# Editing a minibinder against a CheY-like receiver domain

The target is a CheY chemotaxis protein or CheY-like receiver domain from Flavobacteriaceae.

Target sequence: MTETTICIIDDDKIYQSLTKKMLLRFHENSNILQFMNGKEALEYFRSKIYQNEHLPRIVLLDINMPVMDGWEFLGKLEELETDFKSIKIHIVSSSIAIADMEKAKGNHNIASYITKPIRLDIIKNLFS

Starting binder sequence: DESEEEKKKERLPKFLIRITERMYNLQQNYISIYKRINEKYKKIGDEKGRERDLKLAEKRHEMMLRMLKKEYVEEMKKHQ

In silico complex, binder last:
């Protein structure tokens, strides 16, 4: 059985730490992959796609990050012409701006928009 | 009575759940305040007043969130 990989892309060290600990509490056999910006995450995904290797099943994606923000990351990932439907992408953001929520709603590659923090019930049901 | 190590193991999961709930409740309160400010100024039509009140609400929210994050950091030092 292959371990399921959950990817957290967020520049906030505290949310990174909290989210990882909460994920492992309910999905203890999951591999937690963490990136502090979109560029490092994109390089990882590009490499895995190029080598035809397994991609993370779930991505928890922050919007506001230095170097490469979450919207830029998502756009560049879409350009890689991969089967995006195998990846469940959740936006997890501190933004309550209607424009960000509407932008996420209009992108069918985004499974949901979650304001931080990611709630316990969402974590428990992450693979549903 | 549990060993000191087992008490430490049980305290951390309970803390993680509780701090997440507190952060969530803080966020819900901020959303509620945000909506009320927008509703108030929709009736009045004062854009400067709206921007002022939204900035104050955001600042208060960020301060309270920073206090919870500080509490998280202090608790993690106990479990390193």
């Amino acid at each position: 059985m292959t371990e399921t990989t959950i990817c957290i892309i967020d520049d906030d060290k505290i949310y990174q730490s909290l989210t990882k600990k909460m994920l492992l509490r309910f999905h203890e056999n999951s591999n937690i992959l963490q990136f502090m910006n979109g560029k490092e995450a994109l390089e990882y995904f590009r490499s895995k796609i190029y080598q035809n290797e397994h991609l993370p099943r779930i991505v928890l994606l922050d919007i506001n990050m230095p170097v490469m923000d979450g919207w830029e990351f998502l756009g560049k990932l879409e350009e890689l012409e991969t089967d995006f439907k195998s990846i469940k992408i959740h936006i997890v953001s501190s933004s309550i701006a209607i424009a960000d929520m509407e932008k996420a709603k209009g992108n069918h590659n985004i499974a949901s928009y979650i304001t931080k923090p990611i709630r316990l019930d969402i974590i428990k049901n992450l693979f549903s | 009575d549990e060993s000191e190590e087992e008490k430490k193991k049980e305290r951390l999961p309970k803390f993680l759940i509780r701090i997440t709930e507190r952060m969530y409740n803080l966020q819900q309160n901020y959303i509620s305040i945000y909506k009320r400010i927008n509703e108030k100024y929709k009736k009045i039509g004062d854009e400067k007043g709206r921007e002022r009140d939204l900035k104050l609400a955001e600042k208060r929210h960020e301060m309270m969130l920073r206090m919870l994050k500080k509490e998280y950091v202090e608790e993690m030092k106990k479990h390193q």

Every structure and binding effect described here was computed, not measured.

## Trial 1: Y24L

Tyr24, on the binder's first helix, lay against the target's Pro117 and Arg119. With leucine there, predicted binding was about the same, and the starting design remained the incumbent, the best so far. Leucine reached both residues, though the binder's Thr20 lost touch with Pro117. The aromatic ring seemed dispensable.

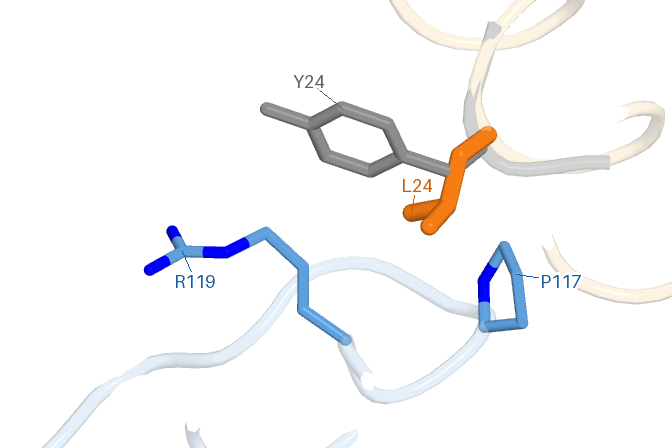
Y24L beside the target's Pro117 and Arg119, with the old side chain in gray, the new one in orange and target residues in blue. These views use one predicted model apiece and draw its polar contacts as dashes; some don't hold up in repeat predictions, and the text doesn't count them.

## Trial 2: P13T

The binder's Pro13, also in the first helix, rested against the target's Arg25. The threonine variant outperformed the starting design in silico and became the incumbent. It kept that contact and added a hydrogen bond to Arg25, which proline's side chain cannot make. That bond plausibly explains the gain, perhaps helped by removing a proline from a helix.

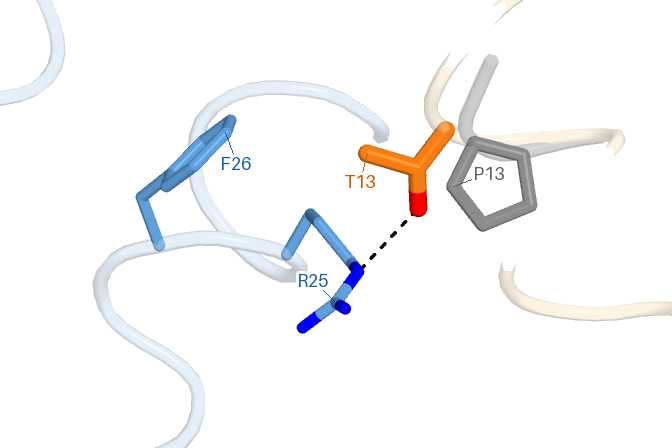
P13T with the target's Arg25 and Phe26.

## Trial 3: S3D/T13Q/K43N/Y72F

The binder's Ser3 and Lys43 had no lasting target contacts, while Thr13 bonded to Arg25. Tyr72, on the second helix, sat against the target's Ile14, Ser17 and Leu18, hydrogen-bonding to Ser17 and the backbone of Leu18.

The combination was predicted to bind worse and was dropped. Asp3 and Asn43 stayed clear of the target, and Gln13 preserved the bond to Arg25. Phe72 kept the packing but, lacking a hydroxyl, lost the hydrogen bonds. That is the likeliest cause, although the edit was not isolated.

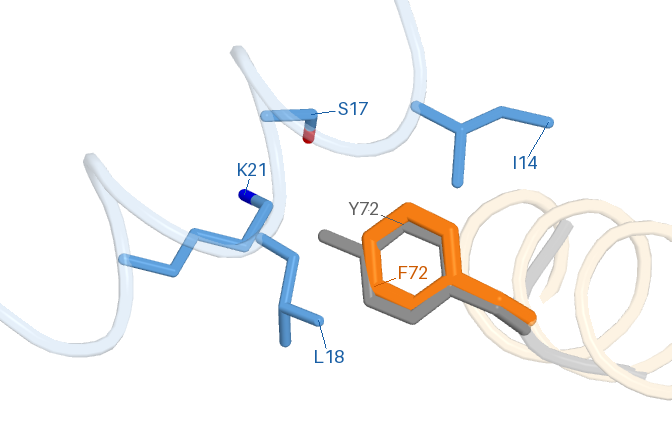
Y72F with the target's Ile14, Ser17, Leu18 and Lys21.

## Trial 4: L16Y/I17L/Y30P/L65Q

In the incumbent, Leu16 nestled against the target's Leu18, Lys21 and Met22, Ile17 met Leu120, Tyr30 met Ile96, and Leu65 only grazed Tyr15. These edits brought a large predicted loss and were discarded.

The binder settled into a shifted pose. Tyr16 reached the backbone of the target's Ile118, and Gln65 hydrogen-bonded to Tyr15 and the Lys116 backbone. However, the binder's Thr13 lost its packing with Arg25, Ile31 left Ile96, and Tyr72 lost its bond to Leu18. A mid-helix proline or the bulkier Tyr16 may have disturbed the fit, and the new bonds did not compensate.

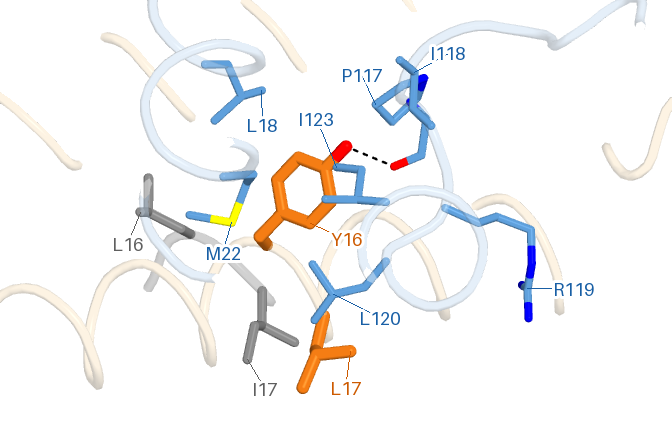
L16Y/I17L with the target's Leu18, Met22, Pro117, Ile118, Arg119, Leu120 and Ile123.

## Trial 5: M23L

The binder's Met23 leaned on the target's Pro117. Leucine made no appreciable difference to the calculation, so the incumbent stood. It covered the same proline, suggesting that either medium-sized hydrophobic side chain suits this nonpolar ring.

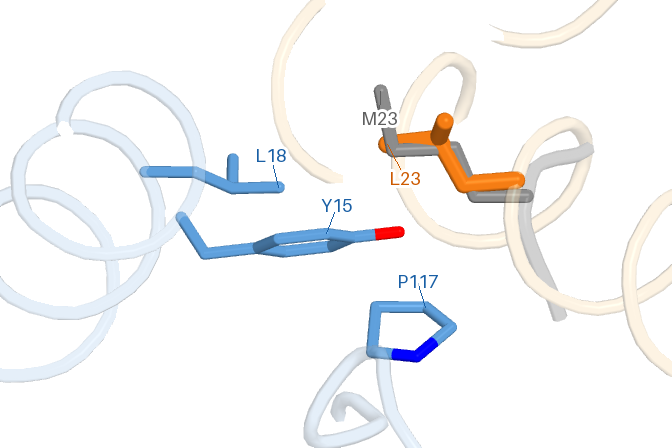
M23L with the target's Tyr15, Leu18 and Pro117.

## Trial 6: Q27N

The binder's Gln27 hydrogen-bonded to the backbone of the target's Ser94 and touched Thr115. Shortening it to asparagine left predicted binding roughly level, and the edit was not kept. The amide bonded to the Lys116 backbone instead, apparently an even trade. Elsewhere, the binder's Thr13 picked up Phe26 and Thr20 picked up Arg119, with no evident benefit.

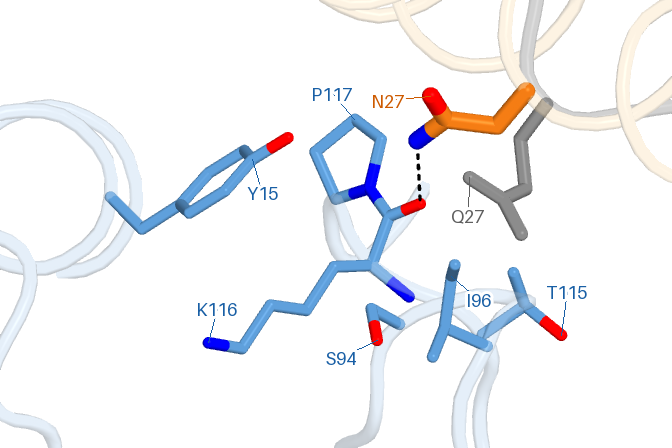
Q27N with the target's Tyr15, Ser94, Ile96, Thr115, Lys116 and Pro117.

## Trial 7: I17V

The binder's Ile17 made a hydrophobic contact with the target's Leu120. Valine was neither favored nor disfavored by the calculation, and isoleucine stayed. The smaller side chain still reached Leu120, so the extra carbon probably contributed little.

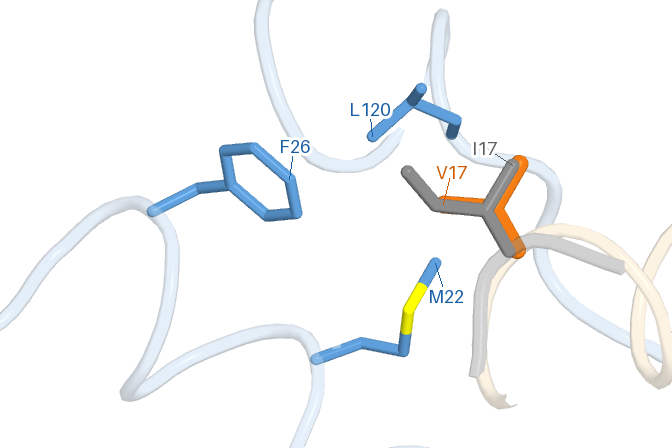
I17V with the target's Met22, Phe26 and Leu120.

## Trial 8: Y24D/Y30L/I31S/Y72L

The binder's Tyr24 contacted Pro117 and Arg119, Tyr30 and Ile31 both covered the target's Ile96, and Tyr72 held its hydrogen-bonded site by Ser17 and Leu18. The variant underperformed in silico by a wide margin and was set aside.

Asp24 kept the tyrosine's partners, but Leu30 and Ser31 only brushed Ile96. Leu72 retained Ile14 and Leu18 while losing Ser17 and the hydrogen bonds. Loosening separate patches at once probably outweighed the new contacts from the binder's Val73 and Met76.

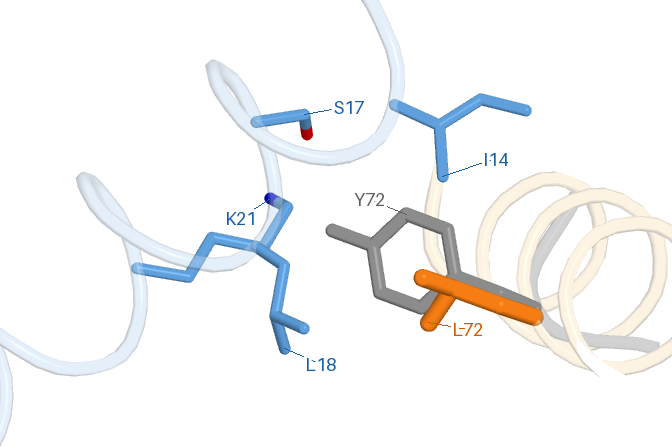
Y72L with the target's Ile14, Ser17, Leu18 and Lys21.

## Trial 9: Y72E

This edit changed only the binder's Tyr72, with its packing and hydrogen bonds along the target's Ile14, Ser17 and Leu18. Glutamate was strongly disfavored by the calculation and was not adopted. The variant could not be placed reliably on the target, so no new contacts can be described. Replacing a broad ring with a charge beside hydrophobic residues is likely to be costly, and this lone edit marked Tyr72 as important to the modelled interface.

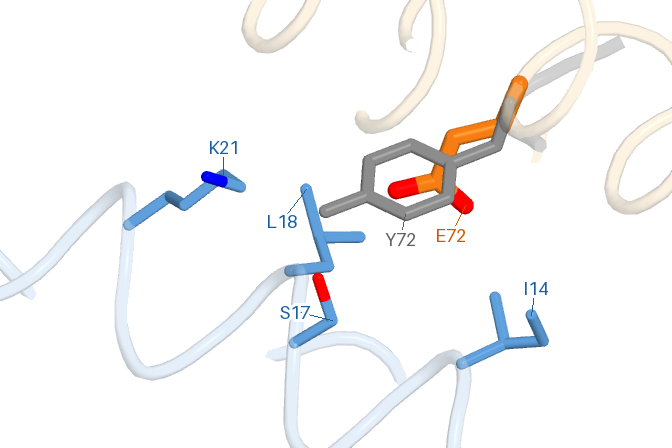
Y72E laid onto the earlier design's pose, with the target's Ile14, Ser17, Leu18 and Lys21.

## Trial 10: T13W/Q27W/Y72R/M76Q

All of these binder positions touched the target: Thr13 at Arg25, Gln27 at Ser94 and Thr115, Tyr72 at Ile14, Ser17 and Leu18, and Met76 at Lys21. The variant was predicted to bind far worse, leaving the incumbent in place. Again no trustworthy binding arrangement emerged. Losing Tyr72 might have been enough, and the tryptophans may have crowded the interface, but their effects cannot be separated.

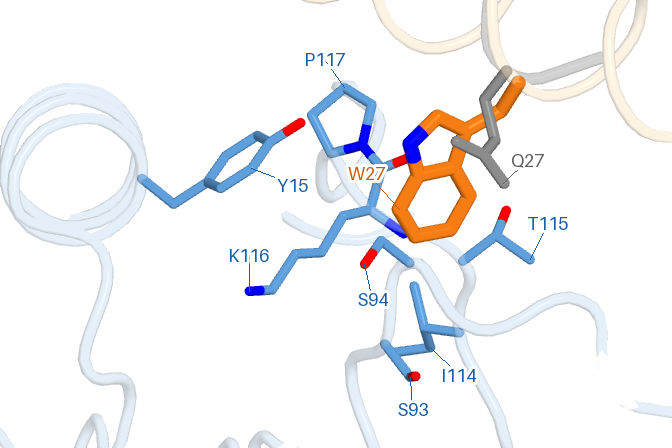
Q27W laid onto the earlier design's pose, with the target's Tyr15, Ser93, Ser94, Ile114, Thr115, Lys116 and Pro117.

## Trial 11: I19K/Y24I/Y34F/Y72F

The binder's Ile19 skimmed the target's Leu18, Tyr24 met Pro117 and Arg119, Tyr34 met Ile96, and Tyr72 bonded to Ser17 and Leu18. The result was a steep predicted loss, and none of the edits was retained.

Ile24 and Phe34 kept their predecessors' contacts, whereas Lys19 made no stable one. Phe72 lost the hydrogen bonds and, this time, all contact with Ser17. The missing hydroxyl was again a suspect, and a charge near the hydrophobic Leu18 may have added to the cost.

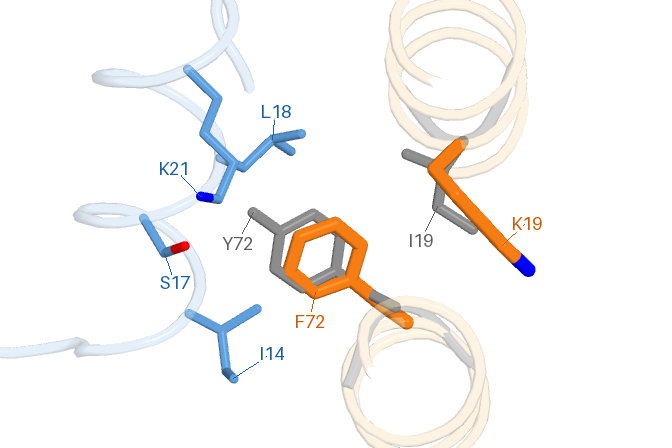
Y72F and I19K with the target's Ile14, Ser17, Leu18 and Lys21.

## Trial 12: V73L

Val73, on the binder's second helix, had only glancing contact with the target's Ile14. Leucine performed about equally in silico and was not carried forward. The longer side chain did settle against Ile14, but that contact appeared to be worth little.

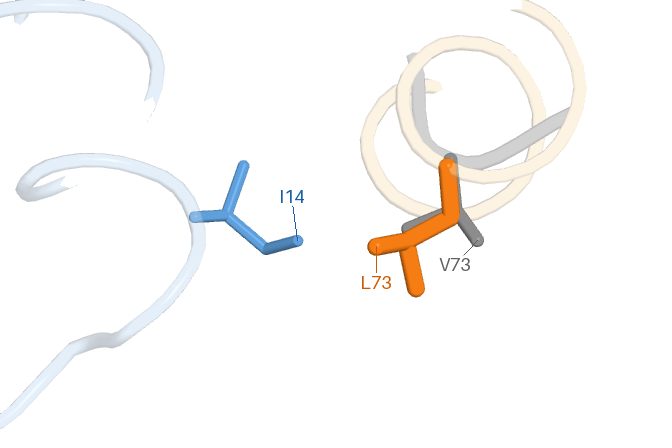
V73L with the target's Ile14.

## Trial 13: V73I

Next, isoleucine replaced the same binder valine at the fringe of the target's Ile14. Predicted binding hardly moved, so valine remained. Isoleucine also made fuller contact with Ile14, reinforcing the impression that extra hydrophobic bulk here adds little.

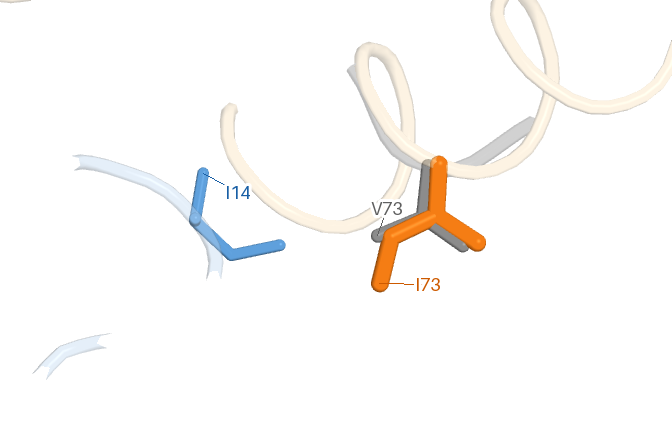
V73I with the target's Ile14.

## Trial 14: Q27E

This edit put a negative charge on the binder's Gln27, which bonded to the target's Ser94 backbone and touched Thr115. The calculation showed no clear preference, and the incumbent was unchanged. Glutamate lay against Ser94 and Thr115 without the hydrogen bond, suggesting that this bond was not essential.

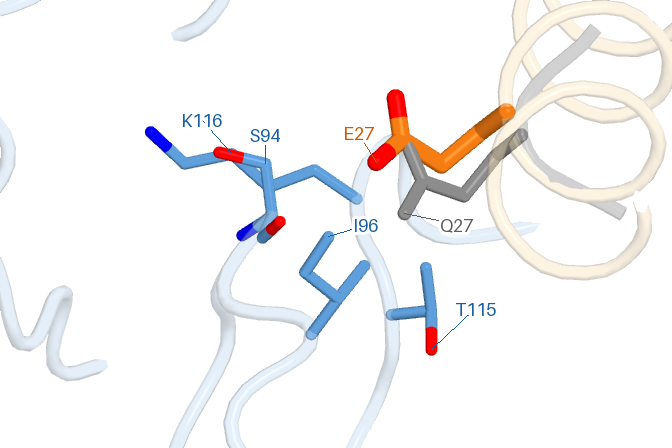
Q27E with the target's Ser94, Ile96, Thr115 and Lys116.

## Trial 15: R11K

Arg11, in the binder's first helix, had no persistent contact with the target. The lysine variant tied with the incumbent in silico and did not replace it. Lysine also stayed off the interface and preserved the positive charge, which probably explains the lack of effect.

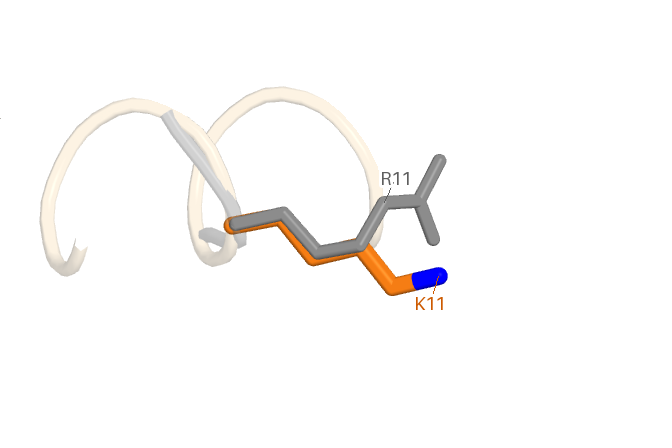
R11K, with no target residue near enough to draw.

## Trial 16: M23L/Q27N/Q28V/Y34H

Along the binder's first helix, Met23 touched the target's Pro117, Gln27 engaged Ser94 and Thr115, Gln28 had no regular partner, and Tyr34 touched Ile96. Together the edits gave a predicted gain, and this design became the incumbent.

Leu23 and His34 kept the old contacts. Asn27 hydrogen-bonded to the target's Tyr15 as well as the Lys116 backbone, and Val28 came to rest on Thr115. The binder's Thr13, Ile17 and Ile19 gained contact with Phe26, Met22 and Leu18, respectively, while Tyr24 left Pro117 and Ile31 left Ile96.

M23L and Q27N had each been neutral alone, so the gain presumably came from Q28V, Y34H or the edits acting together. Valine's new packing and asparagine's added bond are plausible contributors, but neither was isolated.

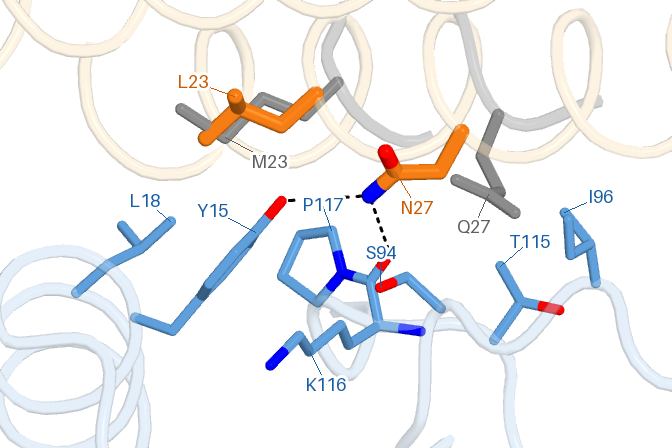
Q27N and M23L with the target's Tyr15, Leu18, Ser94, Ile96, Thr115, Lys116 and Pro117.

## Trial 17: L23H

The incumbent's Leu23 sat against the target's Pro117. Histidine was predicted to bind worse, so leucine was retained. His23 touched more of the target, reaching Tyr15 and Lys116 too, and the binder's Tyr24 regained Pro117. However, its Thr13 lost Phe26, Thr20 lost Arg119, and Glu21 lost a salt bridge to Arg119. A rigid, polar ring probably fitted less well than methionine or leucine and nudged the helix away from those partners.

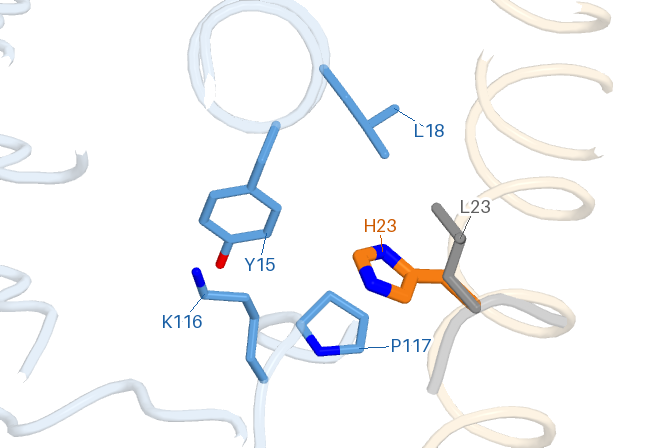
L23H with the target's Tyr15, Leu18, Lys116 and Pro117.

## The final design

The best design overall came from trial 16 and carried P13T/M23L/Q27N/Q28V/Y34H. It was predicted to bind far better than the starting design, with a confidently modelled interface.

Final binder sequence: DESEEEKKKERLTKFLIRITERLYNLNVNYISIHKRINEKYKKIGDEKGRERDLKLAEKRHEMMLRMLKKEYVEEMKKHQ

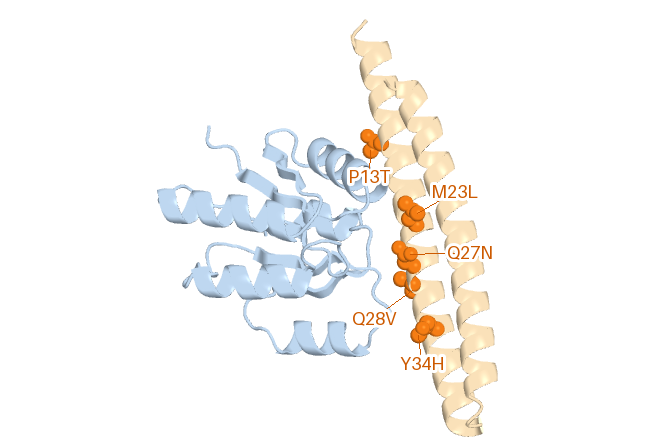
The whole final complex, with the target in pale blue, the binder in pale orange and side chains that differ from the start as orange spheres.

## What this target wants from a binder

The predictions favor tyrosine at binder position 72, with its ring against the target's Ile14 and Leu18 and hydrogen bonds to Ser17 and the Leu18 backbone. Every variant without it fared worse, although only glutamate was tried alone. On the same helix, the binder's Lys69 formed a salt bridge with the target's Asp12, a pairing no edit tested.

On the binder's first helix, the calculations favor threonine over proline at 13, where it can bond to the target's Arg25, and leucine or methionine at 23, over Pro117. The best model also placed hydrophobic residues at 16, 17 and 19 against the target's Leu18, Met22 and Leu120, glutamate at 21 beside Arg119, and rings at 30 and 34 over Ile96. Asparagine at 27 and valine at 28 were favored only as part of a combination. Binder positions 11, 17, 24 and 73 tolerated modest substitutions without a predicted gain.

The predictions argue against replacing the binder's Tyr72 or putting histidine at 23. Less directly, they caution against a mid-helix proline and against shrinking the side chains that cover the target's Ile96. Added contacts did not guarantee better predicted binding, particularly when existing ones were lost in exchange.